The target is a 4-oxalocrotonate tautomerase-like domain-containing protein from Actinomycetes.

Target sequence: MPVAHCHLVEGAYTPEQHRELLTAASCCYAEVLDSPIERVRAFVVRYHPDDVAVAGTLVGAGAPPAPDFTAIVLAGRPATQRQELAARFTDLIVDLLGAQRSLVRGQIVEVDPANWVIAGTAAATTRASEIAGRGGAAQTPS

Starting minibinder sequence: SLEELIEELRKAMREGDDERAEKLLEERFKKKGKPDAFEWIRIKLRALRRRAEARGESGLSDAEIERFAMDVLEALRRR

A model of the two together, with the target as the first chain:
Amino acid sequence: MPVAHCHLVEGAYTPEQHRELLTAASCCYAEVLDSPIERVRAFVVRYHPDDVAVAGTLVGAGAPPAPDFTAIVLAGRPATQRQELAARFTDLIVDLLGAQRSLVRGQIVEVDPANWVIAGTAAATTRASEIAGRGGAAQTPS
Amino acid sequence: SLEELIEELRKAMREGDDERAEKLLEERFKKKGKPDAFEWIRIKLRALRRRAEARGESGLSDAEIERFAMDVLEALRRR
């Protein structure tokens, strides 16, 4: 269940830039992970300029806005997929928002399927029949 | 051929004919069964043009066109 959070300073980018980033990030997620886009959620998390500090200086006090992202994936994806996803999200933020690449940060967060909840049920439970049908016990693809 | 696509794409981008560029891309990504790849490539093209306009420039630079062409090639090579 891929989930992206884009942490952006409010007012630094236009609503069109937000829409483009969310749509492109969702499509990129689906392509890189070979996952149906229906499983993807993408968010912009907006911050007041006085609620963000860059190198100890508030954006509202003149620090440049510095976009940050968190890309959440279920554990078991190959490191090459995770690295490609991080690179692609960085490229999208630079290309779509006009951000300085050196100021973009982000991370890929892996979540154990037992700890990811869909409709009140852990993803590991929902996927148990799929795993059993394949005869695989491993939860770490590579 | 892939070479012919890229040359037509470069030509359309140099001429500022983004409608032709998008149509070329749509047709090729549709044949490859990659609608998600088409969508994010299209969004990048539109953002690239918008940024050039915001700088007051009449067109994309050769470097911008070549980088975009490489993005297209990479997207088409994925399985």

Nothing here is measured in a lab: the structures and the effect of every substitution are computed predictions.

## Round 1: positions 51, 67 and 78

The binder's substitutions are arginine 51 to glutamate, arginine 67 to lysine and arginine 78 to glutamate. Arg51, on helix 3, hydrogen-bonds to the backbone of target Asp95, and Arg67, on helix 4, lies near target Arg101. Arg78, in the tail, forms salt bridges with target Glu31 and Glu84 and hydrogen-bonds to the backbone of Glu31 and Val32.

Note on this trio: predicted binding goes down sharply, and the starting design remains the incumbent. No reliable pose emerges. A glutamate at 78 would face two acidic side chains, so repulsion is plausible, though its share cannot be separated.

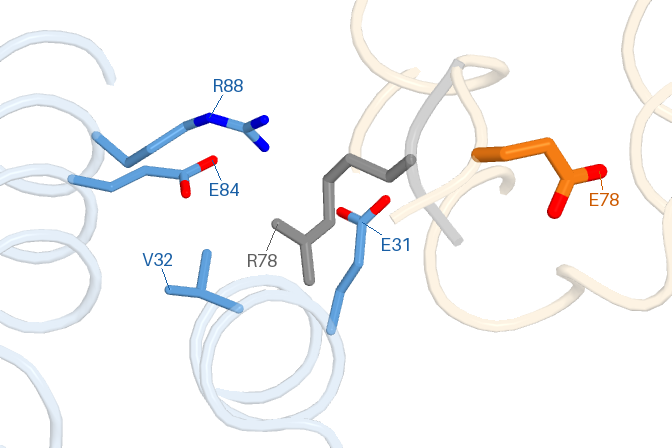
Arginine 78 to glutamate, overlaid on the earlier pose, with the old side chain gray, the new one orange, and target Glu31, Val32, Glu84 and Arg88 blue. In every panel, a dashed line is a polar contact in that particular model; a bond that most other predictions lack is treated as absent in the text.

## Round 2: position 44

Binder lysine 44 goes to histidine. Lys44, on helix 3, rests against target Leu92 and forms a salt bridge with Asp95.

Predicted binding strength for the histidine variant seems level with the incumbent, which stays. His44 touches target Leu92, Asp95 and Leu96 and hydrogen-bonds to Asp95. That bond and the extra packing may offset the lost salt bridge.

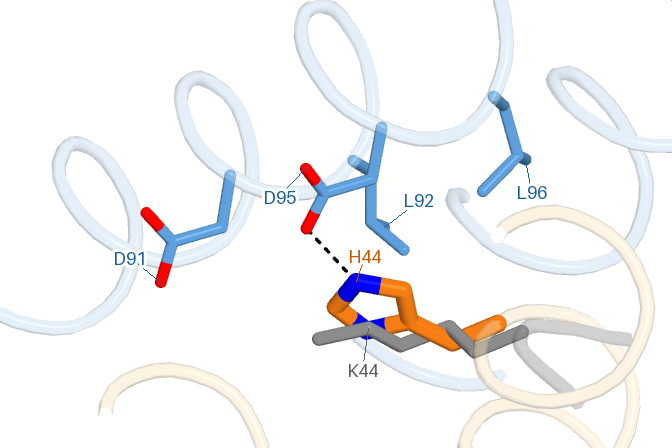
Lysine 44 to histidine, with target Asp91, Leu92, Asp95 and Leu96.

## Round 3: positions 40 and 57

The binder takes tryptophan 40 to arginine and glutamate 57 to lysine. Trp40, on helix 3, lies against target Ala24, Cys27, Cys28 and Arg88, while Glu57 sits in a loop without lasting target contact.

Swapped into the incumbent, the pair severely impairs predicted binding and is dropped. The variant cannot be placed with confidence. Position 40 is the likelier cause, since a broad aromatic ring on a mostly nonpolar patch gives way to a positive charge beside target Arg88.

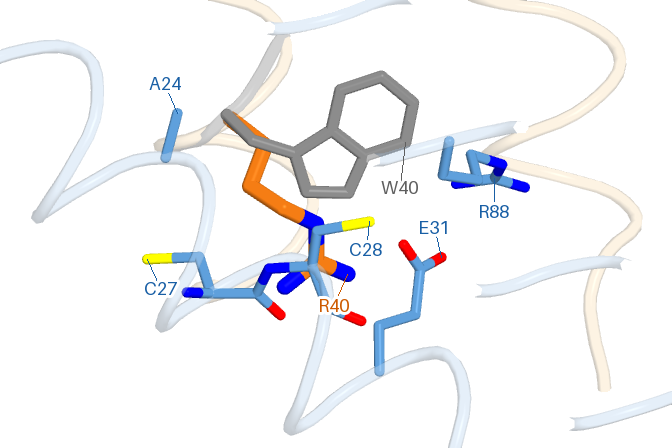
Tryptophan 40 to arginine, overlaid on the earlier pose, with target Ala24, Cys27, Cys28 and Arg88.

## Round 4: position 51

Binder arginine 51 goes to valine, removing the side chain that hydrogen-bonds to the backbone of target Asp95.

In a word, the predicted effect is neutral, and the incumbent stays. Val51 only grazes Asp95, while binder Arg67 gains a salt bridge to it. The hydrogen bond appears either dispensable or replaceable.

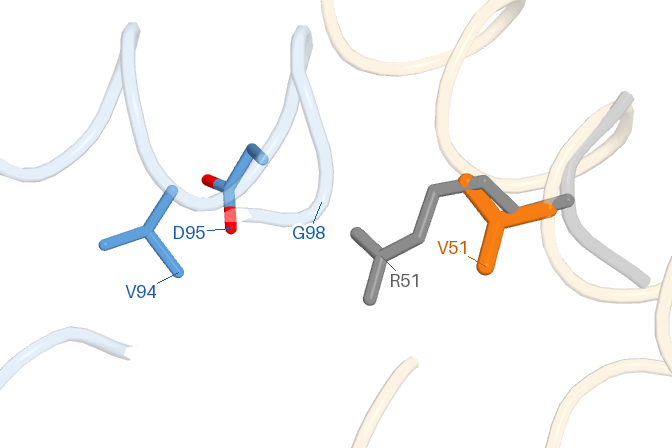
Arginine 51 to valine, with target Val94, Asp95 and Gly98.

## Round 5: positions 43, 50 and 78

The binder's substitutions are isoleucine 43 to valine, arginine 50 to tyrosine and arginine 78 to histidine. On helix 3, Ile43 nestles among target Glu20, Thr23, Ala24 and Leu96, and Arg50 pairs with target Glu20. Arg78 bridges target Glu31 and Glu84.

This set against the target: strongly unfavorable in the prediction, and not kept. There is no trustworthy pose to inspect. Losing two acid-facing arginines while shrinking a packed side chain could weaken several sites at once.

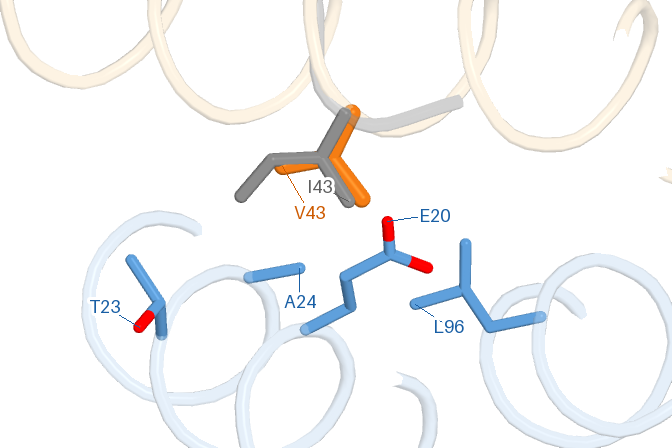
Isoleucine 43 to valine, overlaid on the earlier pose, with target Glu20, Thr23, Ala24 and Leu96.

## Round 6: positions 34 and 43

The binder takes lysine 34 to asparagine and isoleucine 43 to histidine. Lys34, in a loop, just brushes target Glu31, while Ile43 sits against target Ala24, Leu96 and their neighbors.

Under these substitutions, computed affinity goes down steeply, and neither is kept. The pose is uncertain. A polar, flat histidine probably fits poorly where the aliphatic isoleucine sits, although Asn34 may contribute.

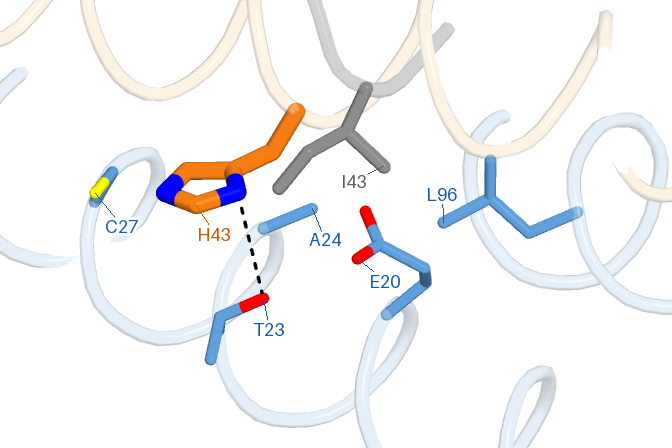
Isoleucine 43 to histidine, with target Glu20, Thr23, Ala24, Cys27 and Leu96.

## Round 7: positions 37, 39 and 50

Binder helix 3 receives alanine 37 to leucine, glutamate 39 to aspartate and arginine 50 to lysine. The old residues contact target Glu31, Cys27 and Glu20, respectively.

Note on the three: expected binding goes down heavily, so the incumbent stands. No dependable complex is modelled. Leucine may crowd target Glu31, aspartate suits helices poorly, and lysine has less reach than arginine, so keeping the charges need not keep the fit.

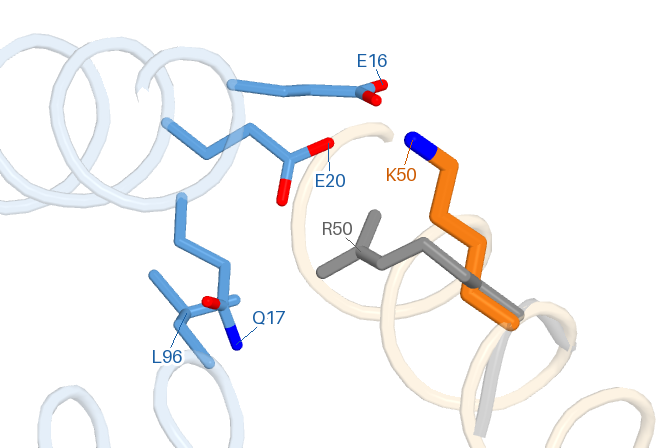
Arginine 50 to lysine, overlaid on the earlier pose, with target Glu16, Gln17, Glu20 and Leu96.

## Round 8: positions 37, 39 and 78

The binder takes alanine 37 to glycine, glutamate 39 to tryptophan and arginine 78 to asparagine. Ala37 touches target Glu31, Glu39 touches target Cys27, and Arg78 pairs with target Glu31 and Glu84.

Modelled binding strength for this variant seems far lower than for the incumbent, and it is discarded. Without a credible pose the cause stays open. Asparagine cannot form the salt bridges, glycine may loosen the helix, and tryptophan may be too bulky.

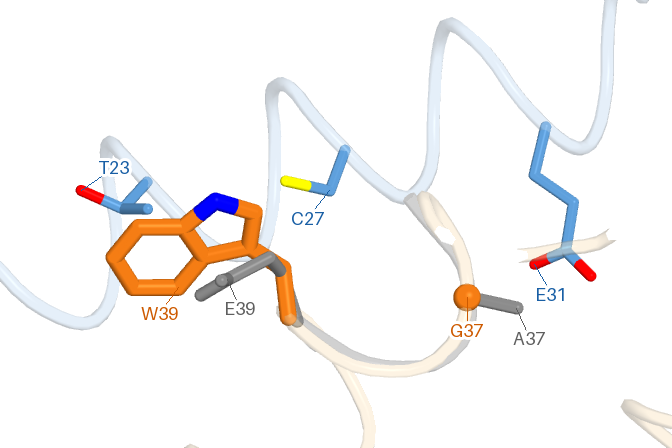
Glutamate 39 to tryptophan and alanine 37 to glycine, overlaid on the earlier pose, with target Thr23, Cys27 and Glu31.

## Round 9: positions 39 and 74

The binder's substitutions are glutamate 39 to methionine and glutamate 74 to arginine. Glu39 leans on target Cys27, and Glu74, on helix 4, scarcely reaches target Arg88.

Swapped into the incumbent, the pair boosts predicted binding, and both are carried forward. Met39 keeps the Cys27 contact, and its flexible, nonpolar chain plausibly suits cysteine better than a carboxylate does. Binder Arg67 also gains a salt bridge with target Asp95. Arg74 sits near the like charge of target Arg88, which does not explain a gain, and neither substitution is tested alone.

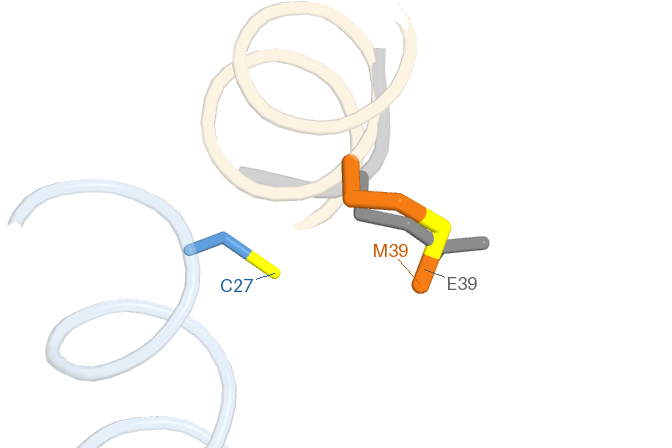
Glutamate 39 to methionine, with target Cys27.

## Round 10: positions 36 and 44

The binder takes aspartate 36 to leucine and lysine 44 to arginine. Asp36, early in helix 3, touches target Cys27 and Ala30, while Lys44 meets target Leu92 and pairs with Asp95.

Summed up in a word, the prediction is neutral, and the pair is not adopted. Leu36 contacts target Cys27 and Ile37. Arg44 keeps the salt bridge and reaches target Asp91, but it nears target Arg88, and binder Arg67 loses its bridge to Asp95. These shifts may cancel.

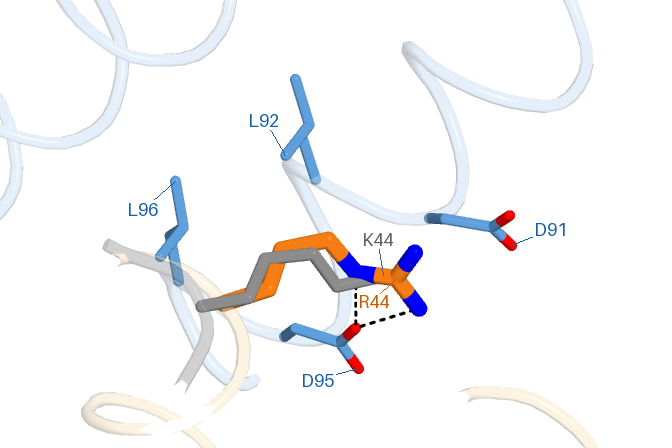
Lysine 44 to arginine, with target Asp91, Leu92, Asp95 and Leu96.

## Round 11: positions 39, 43 and 74

The binder's substitutions are methionine 39 to glutamate, isoleucine 43 to alanine and arginine 74 to glutamate. Met39 touches target Cys27, Ile43 contacts target Glu20, Thr23, Ala24 and Leu96, and Arg74 lies near target Arg88.

This combination against the target: predicted to be very unfavorable, and set aside. Glu39 still meets Cys27, but Ala43 hardly reaches Ala24 and Leu96. Two substitutions simply undo round 9, yet the loss is more marked than that round's gain, suggesting that the bulk of Ile43 matters too.

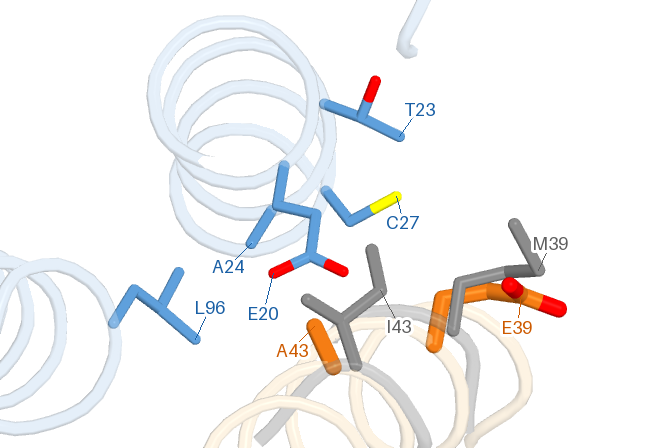
Isoleucine 43 to alanine and methionine 39 to glutamate, with target Glu20, Thr23, Ala24, Cys27 and Leu96.

## Round 12: positions 36, 43 and 75

The binder takes aspartate 36 to leucine, isoleucine 43 to valine and alanine 75 to glutamate. Asp36 touches target Cys27 and Ala30, and Ile43 occupies the patch around target Ala24 and Leu96. Ala75, on helix 4, skims target Glu31 and Arg88.

Under this trio, predicted affinity falls a long way, and the incumbent holds. No convincing pose results. Leu36 is tolerated in round 10, so suspicion falls on reduced packing by Val43 or a new negative charge near target Glu31.

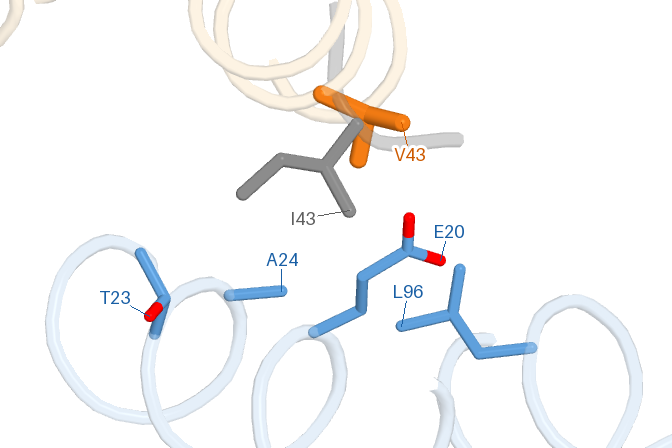
Isoleucine 43 to valine, with target Glu20, Thr23, Ala24 and Leu96.

## Round 13: positions 44, 51 and 71

The binder's substitutions are lysine 44 to arginine, arginine 51 to lysine and aspartate 71 to serine. Lys44 pairs with target Asp95, and Arg51 bonds to that residue's backbone. Asp71, on helix 4, lies near the like charges of target Asp91 and Asp95.

Note on these substitutions: predicted binding goes up, and all three join the incumbent. Arg44 bridges both target aspartates. Lys51 forms a salt bridge with Asp95 and hydrogen-bonds to the backbone of target Val94, while Ser71 rests on target Arg88. Binder Arg67 loses its Asp95 bridge. Better overall charge matching is the likely reason. Since Arg44 brings no net gain in round 10, it may need these partners or contribute little.

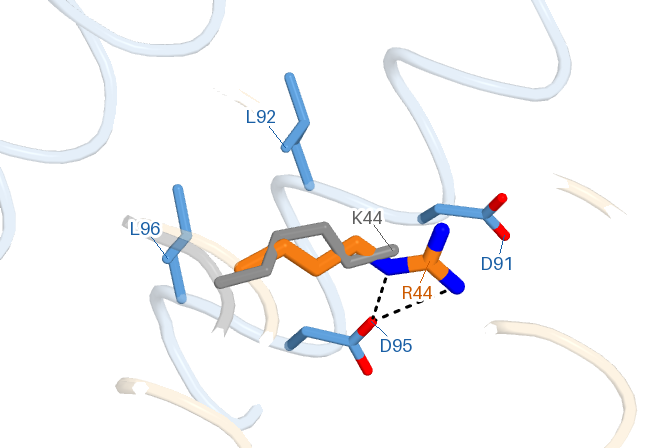
Lysine 44 to arginine, with target Asp91, Leu92, Asp95 and Leu96.

## Round 14: positions 67 and 71

Binder helix 4 receives arginine 67 to glutamine and serine 71 to tyrosine. Arg67 lies against target Arg101 despite their shared charge, and Ser71 touches target Arg88.

Computed binding strength for this variant seems much lower than for the incumbent, so it is dropped. Its placement is unreliable. Tyrosine may be too large for the space beside Arg88, or Arg67 may contribute more than its charge suggests.

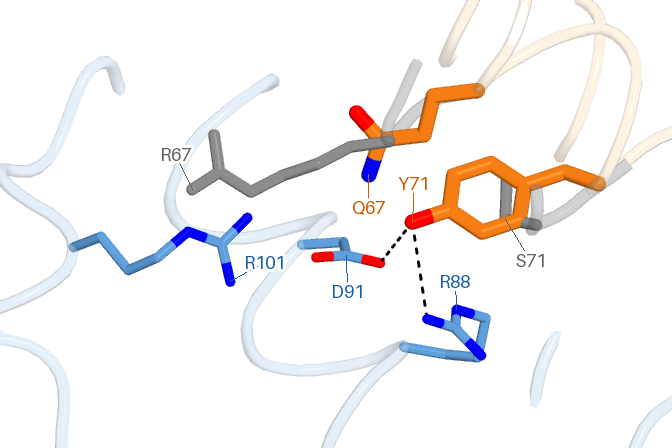
Serine 71 to tyrosine and arginine 67 to glutamine, with target Arg88, Asp91 and Arg101.

## Round 15: positions 6, 51 and 62

The binder takes isoleucine 6 to alanine, lysine 51 to arginine and aspartate 62 to glutamate. Ile6, on helix 1, and Asp62, on helix 4, make no persistent target contact. Lys51 engages target Val94 and Asp95.

Swapped into the incumbent, the set impairs predicted binding and is not kept. Arg51 touches target Gly98 in place of the lysine's salt bridge and hydrogen bond, while Ala6 and Glu62 stay off the interface. The lost bonds may explain the drop, but position 51 tolerates valine in round 4, and Ala6 could instead weaken the binder's fold.

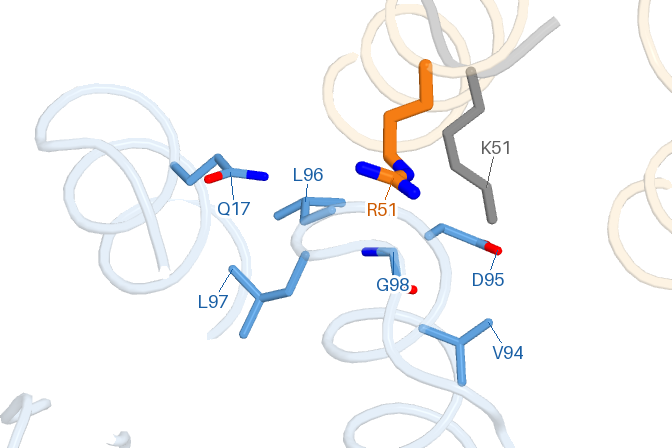
Lysine 51 to arginine, with target Val94, Asp95, Leu96 and Gly98.

## Round 16: position 41

Binder isoleucine 41 goes to histidine. Ile41 follows Trp40 on helix 3 and has no consistent contact with the target.

In a word, predicted binding is better, and this variant becomes the incumbent. His41 makes no steady target contact either. Binder Asp36 regains a contact with target Cys27 lost in round 13, and binder Arg44 nears target Arg101. The contacts do not clearly explain the gain, though a subtle shift of helix 3 is possible.

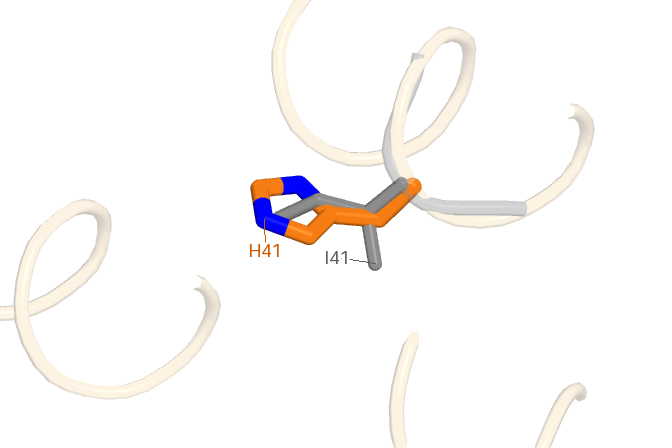
Isoleucine 41 to histidine, with no target residue close enough to be drawn.

## The resulting design

The overall best design carries Met39 and Arg74 from round 9, Arg44, Lys51 and Ser71 from round 13, and His41 from round 16. It is predicted to bind far better than the start, with a confidently modelled interface.

Final sequence: SLEELIEELRKAMREGDDERAEKLLEERFKKKGKPDAFMWHRIRLRALRRKAEARGESGLSDAEIERFAMSVLRALRRR

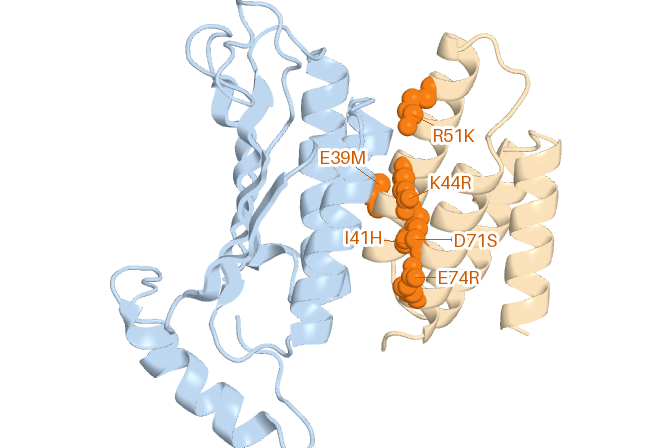
The final complex, with the target pale blue, the binder pale orange and side chains that differ from the start as orange spheres.

## What the target wants

The predictions favor a binder whose helix 3 presents a nonpolar center. That means a large aromatic at 40 over target Ala24, Cys27, Cys28 and Leu92, and isoleucine at 43 against target Ala24 and Leu96. Beside them, the best design has methionine at 39 and small alanines at 37 and 47.

Around that center, they favor positive side chains facing the target's acids: binder Arg44 at Asp91 and Asp95, Lys51 at Asp95, Arg50 at Glu20, and Arg78 at Glu31 and Glu84. Binder positions 44 and 51 tolerate some variation. A small, neutral residue at 71 and arginine at 74 are favored as parts of combinations, while His41 is the only gain isolated to one substitution.

The predictions argue against replacing binder Trp40, Arg50 or Arg78, making 43 smaller or polar, adding bulk at 37 or 71, and placing an acid at 75. Each of these warnings comes from substitutions made together, so the blame on any single position remains an inference.